# Substitutions in a minibinder against a fimbrial usher protein

The target is a fimbria/pilus outer membrane usher protein from Pseudomonadota, possibly a single domain of it: DRPGTSKQYQVGYKNAWRSVNYGFSALRTEEGVLGRSDTQYLLSMSVPLGRGTHPVSFSADLGVRDRGGYDNSRVGITGSAGVDNNFSYGAALSDSREGGTTAIGNAEYRSRYSALNATYSHSRDFRQASVG

The starting design is an 84-residue minibinder with three helices: SKEKEEEKEKIKKIFKEMYEIAKRMAEKLLKIIREAKKAVKDSSKEAKEAVEEAEESLEEVLELMKELYEFPEKTIEEIFEKLD

Predicted starting complex, target first:
């Protein structure tokens, strides 16, 4: 319609197999008169893995482009433990083509008076930790 | 048409690549959690419990991935069959 405007087309599909919930989508971007196009493919999944009274979940998200190849990915797990699920935790690994790999961990303890949490991240160039 | 067949094969290849990436990333995360398990062996019951549950859960995910090796390919074929 307007000169120089890029166009985007998207298709998506979601379904489940046993306990795995997954999604796939493709996003195509077409750039004007030059005829350049790129398609980004995204995959997501989550798997509930709870045992008894405390839920645990795994998730993954991945991105690939047909012109640039691998773009980014992330996997992670979250869950809870303790009496009445008062201890929450997570661990994740993310990676990007340009930024490298980062590992992340977190935990939170909750009481009727307060919540304490801690996080830690580790990447090629930085380490960071916090307590709140 | 031939153009649709070529696009279909391209998408199947991309799915297989994404499956392999997800598997490798989950394996790396499991290794990290196993190292964390060693680091917390003298810590609180809740911390040890959490790391053990994370390890067992990732092992279960990896076993599901072995059973799902052909899953993305079957899903793509099913979608394209419905579009025909």
């Amino acid at each position: 319609d307007r000169p120089g405007t890029s166009k985007q087309y998207q298709v998506g599909y979601k379904n489940a197999w046993r306990s795995v919930n997954y999604g796939f989508s493709a996003l195509r971007t077409e750039e004007g008169v030059l005829g350049r196009s790129d398609t980004q493919y995204l995959l997501s999944m989550s798997v509930p893995l709870g045992r008894g009274t405390h839920p645990v979940s795994f998730s993954a998200d991945l991105g690939v482009r047909d012109r640039g190849g691998y773009d980014n990915s992330r996997v992670g797990i979250t869950g809870s433990a303790g009496v009445d699920n008062n201890f929450s935790y997570g661990a994740a690994l993310s990676d990007s083509r340009e930024g490298g790999t980062t590992a992340i961990g977190n935990a939170e303890y909750r009481s009727r008076y307060s919540a304490l949490n801690a996080t830690y991240s580790h990447s090629r160039d930085f380490r960071q930790a916090s307590v709140g | 048409s031939k153009e649709k067949e070529e696009e279909k094969e391209k998408i199947k290849k991309i799915f297989k690549e994404m499956y392999e990436i997800a598997k490798r990333m989950a394996e790396k995360l499991l290794k990290i959690i196993r190292e964390a398990k060693k680091a917390v062996k003298d810590s609180s019951k809740e911390a040890k419990e959490a790391v053990e549950e994370a390890e067992e859960s990732l092992e279960e995910v990896l076993e599901l991935m072995k059973e799902l090796y052909e899953f993305p390919e079957k899903t793509i074929e099913e979608i394209f069959e419905k579009l025909d």

The site lies mostly on the target's strands and is rich in aliphatic and aromatic side chains, with loop residues such as R18, L49 and D66 also taking part. All structures and binding effects here were computed, so they may be plausible but remain unmeasured. Each mutant was made from, and compared with, the best design so far. Substitutions always refer to the binder.

1. L29F replaced a helix 1 leucine that lay against the target's V75, G76, A91 and A92. Predicted affinity was lower. The ring also reached target I77 and L93, but binder A26 lost contact with target F58. The bulkier side chain may have nudged the helix out of place.

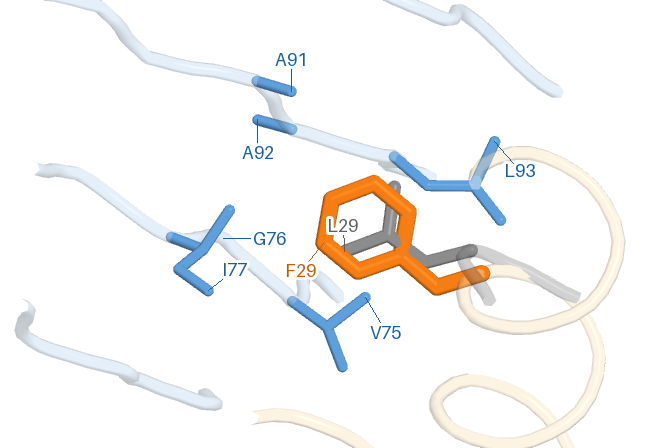
L29F with target V75, G76, I77, A91, A92 and L93, showing the old side chain in gray, the new one in orange and target residues in blue. Each close-up shows one of several predicted models, with close polar atoms joined by dashes; the text follows the consensus of the predictions, so the two can differ.

2. M18N/M65F changed a helix 1 methionine nestled among target Y41, L42, L43, L62 and V64, and a helix 2 methionine that grazed target M45. The pair lowered predicted affinity, and the binder could not be placed reliably. A short polar amide probably suits that oily patch poorly, though M65F may share the blame.

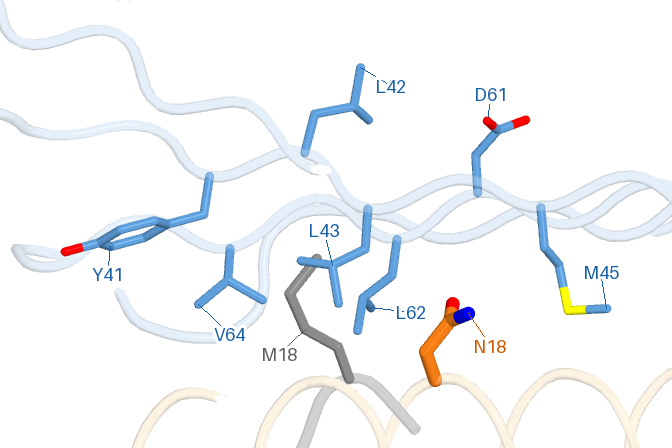
M18N with target Y41, L42, L43, M45, L62 and V64.

3. L29Y/E53F altered the leucine over target V75, G76, A91 and A92, along with a helix 2 glutamate that brushed target H54, V56 and Y89. Predicted affinity was far lower, and no dependable binding arrangement emerged. Tyrosine may crowd position 29, as phenylalanine seemed to, but its effect cannot be separated from that of E53F.

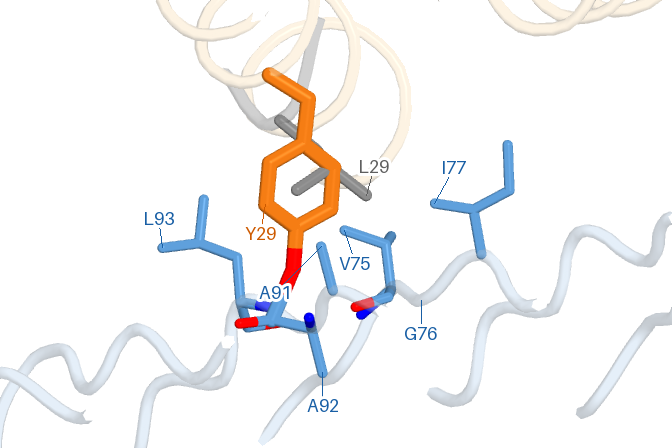
L29Y with target V75, G76, I77, A91, A92 and L93.

4. L68F exchanged a helix 2 leucine resting on target W17. Predicted affinity was higher, and the substitution was carried forward. F68 touched both W17 and Y22 on the target, while binder I11 gained contact with target F24. The larger ring likely filled the space between W17 and Y22 better.

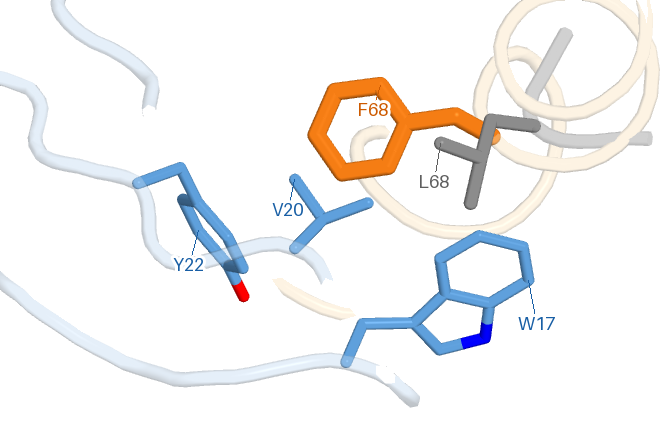
L68F with target W17, V20 and Y22.

5. L29M swapped the leucine facing target V75, G76, A91 and A92 for a flexible, unbranched side chain. The mutant had lower predicted affinity. Methionine left target G76 and reached I77 and L93, and contacts appeared elsewhere too, so contacts alone do not explain the drop. Leucine's compact shape may fit these small residues better than either a ring or a longer chain.

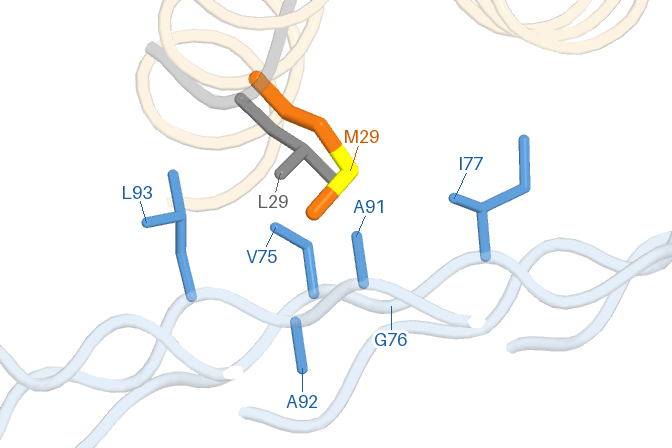
L29M with target V75, G76, I77, A91, A92 and L93.

6. V61K substituted lysine for a helix 2 valine in contact with target F58. Predicted affinity fell far lower, and the binder's position became uncertain. Burying a long, charged side chain against this nonpolar surface was probably costly.

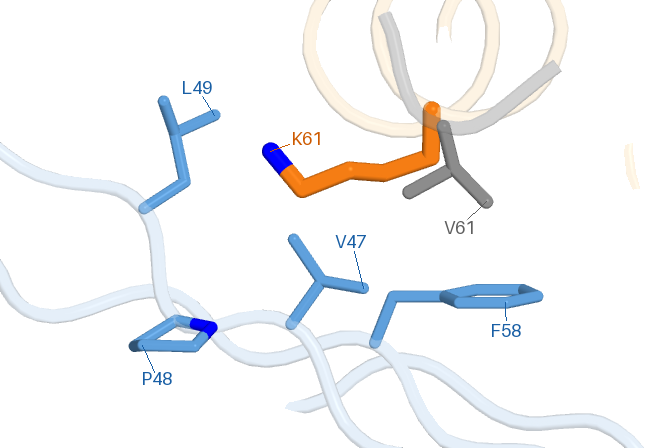
V61K with target V47, P48, L49 and F58.

7. I14N/E49I changed a helix 1 isoleucine lying on target Y41 and a helix 2 glutamate that skimmed target A81 and G82. Together they gave lower predicted affinity. N14 touched target Y41 and V64, while I49 only grazed A81. An amide may be a poor partner for those nonpolar surfaces, but either substitution could be responsible.

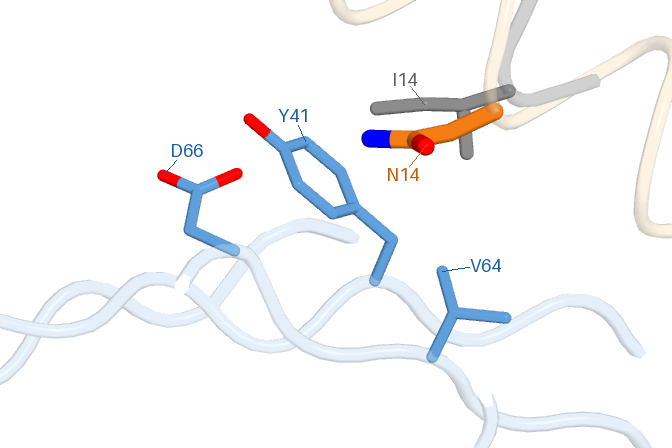
I14N with target Y41, V64 and D66.

8. M25Q replaced a helix 1 methionine stretched across target S73, V75, L93, S94 and D95. Predicted affinity came out higher, so Q25 was kept. The glutamine stayed against V75 and hydrogen-bonded to S73, and binder E78 gained a hydrogen bond to target Y13. This partly polar patch may prefer a side chain with a polar tip, even one that covers less of it.

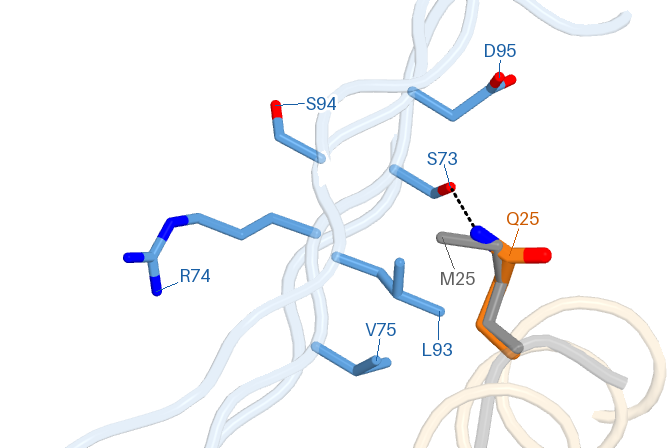
M25Q with target S73, V75, L93, S94 and D95.

9. K10A substituted alanine for the helix 1 lysine that formed a salt bridge with target D66. The result was far lower predicted affinity. Alanine made no lasting contact with the target, which suggests that the charge pair helped anchor this end of the helix.

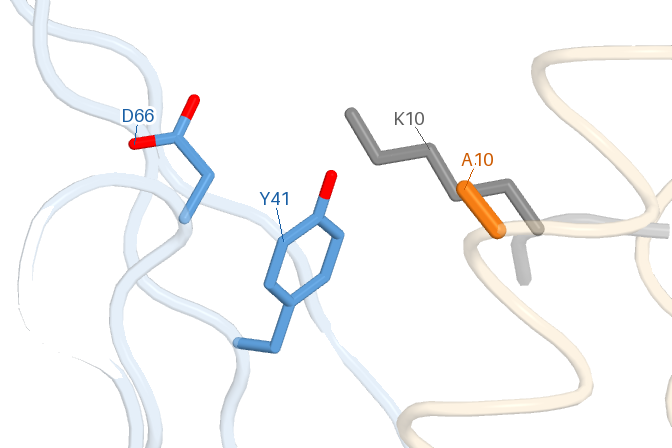
K10A with target Y41 and D66.

10. A22L/Y69F changed a helix 1 alanine touching target L62 and a helix 2 tyrosine with no consistent target contact. With both, predicted affinity was higher, and both were retained. L22 still met target L62, and F69 settled against target L43 and M45. Binder M18 gained target F24 and binder F68 gained M45, although binder A26 and M65 left target F58 and binder E60 lost a salt bridge to target R51. A fuller nonpolar core is a plausible reason, but neither substitution was tested alone.

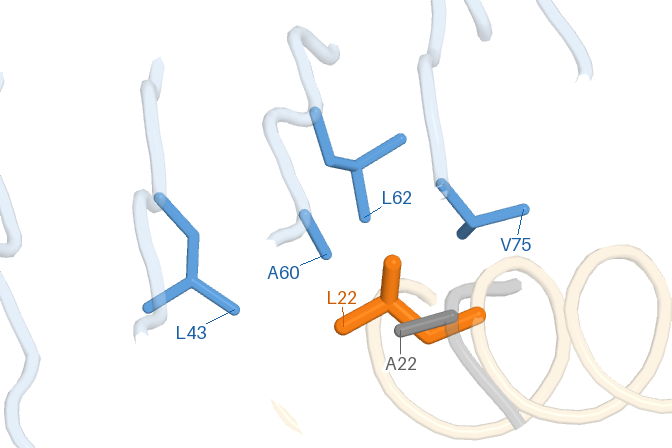
A22L with target L43, A60, L62 and V75.

11. I14V shortened the isoleucine beside target Y41 by one carbon. Predicted affinity was about the same, and I14 stayed. Valine still reached Y41, so the extra carbon appeared to matter little.

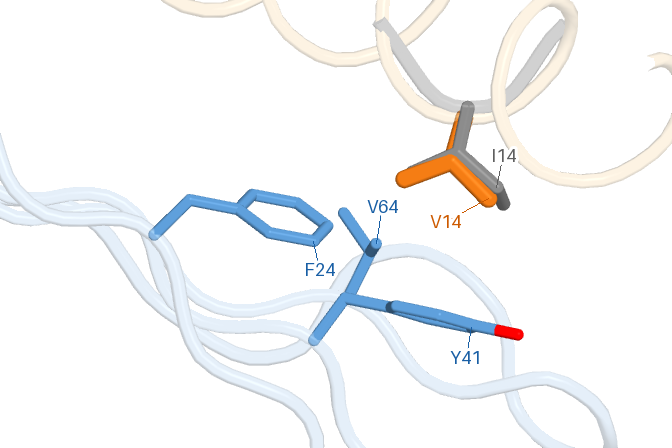
I14V with target F24, Y41 and V64.

12. V61D put aspartate in place of the valine that now touched target L49 and F58. This left predicted affinity far lower. D61 sat against target V47, L49 and F58, and contacts shifted elsewhere, with binder M18 losing target F24 and L42. Since both charges fared badly here, the likely problem was burying a charge of either sign.

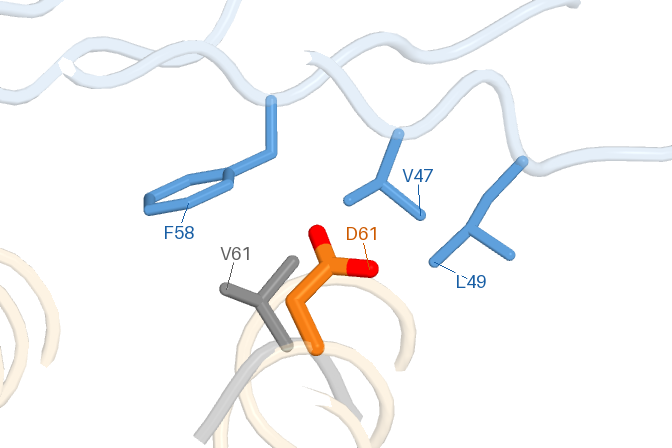
V61D with target V47, L49 and F58.

13. A50D replaced a helix 2 alanine tucked against target F87 and Y89. Predicted affinity was lower. D50 met target A81 instead, and the binder lost E46's contact with F87, E49's hydrogen bond to the target G82 backbone and E53's to Y89. A larger, charged group probably could not sit so close to the rings.

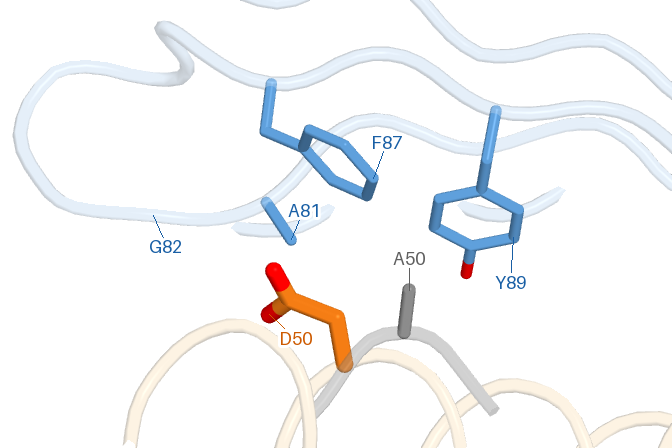
A50D with target A81, G82, F87 and Y89.

14. K13R exchanged a helix 1 lysine that had no regular partner on the target. Predicted affinity hardly moved, and the substitution was not kept. Arginine found no partner either, as might be expected away from the interface. Binder E49's hydrogen bond to target G82 disappeared at no evident cost.

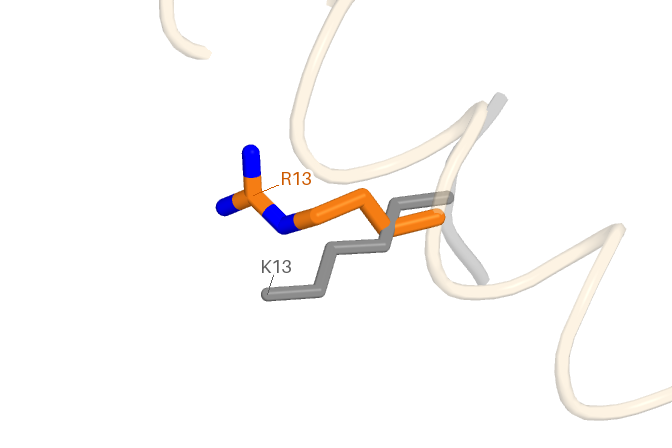
K13R, with no target residue near enough to be drawn.

15. E17I/L64I changed a helix 1 glutamate that brushed target V64 and Y70, and a helix 2 leucine against target W17. Predicted affinity was essentially unchanged, so neither was adopted. I17 grazed target V64, I64 made only glancing contacts around target W17 and L49, and binder E49 again lost its hydrogen bond. Both positions may be tolerant, unless opposing effects cancelled.

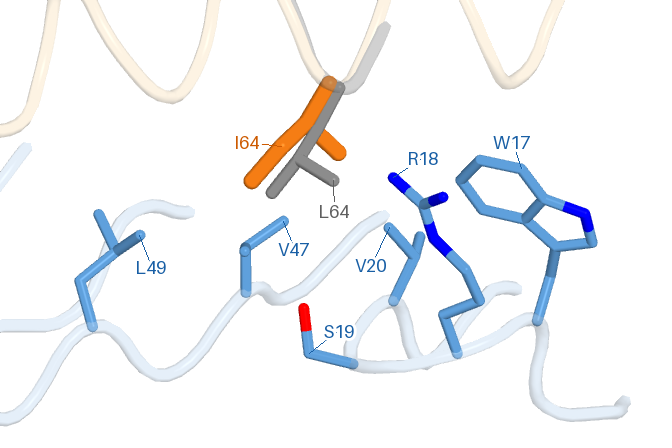
L64I with target W17, S19, V20, V47 and L49.

16. K13R/I32L combined a change at the unpartnered lysine with one at a helix 1 isoleucine touching target L93. Predicted affinity stayed level, and the best design so far stood. R13 remained free of the target and L32 kept the L93 contact, suggesting that either branched side chain serves there.

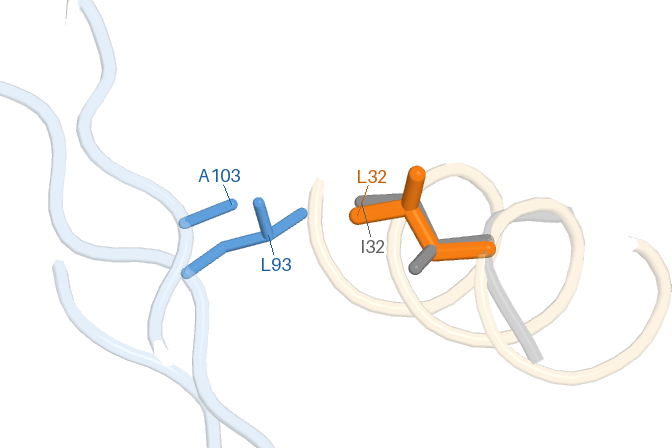
I32L with target L93 and A103.

The best design overall was mutant 10, which carried A22L/M25Q/L68F/Y69F and had far higher predicted affinity than the start: SKEKEEEKEKIKKIFKEMYEILKRQAEKLLKIIREAKKAVKDSSKEAKEAVEEAEESLEEVLELMKEFFEFPEKTIEEIFEKLD

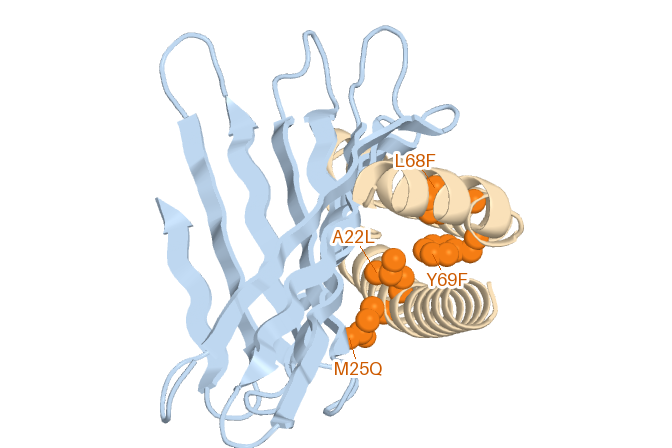
The whole final complex, with the target in pale blue, the binder in pale orange and side chains that differ from the start as orange spheres.

Against this target, the predictions favor a broad nonpolar interface with a few well-placed polar groups. On binder helix 1, they favor K10 paired with target D66, isoleucine or valine at 14 against target Y41, and leucine at 29 over target V75, G76, A91 and A92. Binder M18 lies amid target Y41, L43 and L62, though it was never changed alone. Glutamine was preferred to methionine at 25, but its hydrogen bond to target S73 was not seen in the final model.

On helix 2, the predictions favor a small nonpolar residue at 50 beside target F87 and Y89, valine at 61 against target L49 and F58, and phenylalanine at 68 against target W17 and Y22. Binder L22 and F69, facing target L62, L43 and M45, are supported only as a pair. The changes to avoid are removing the lysine at 10, placing a charge at 61 or aspartate at 50, and putting a ring or methionine at 29. Asparagine at 14 or 18 is also suspect, on the weaker evidence of double mutants.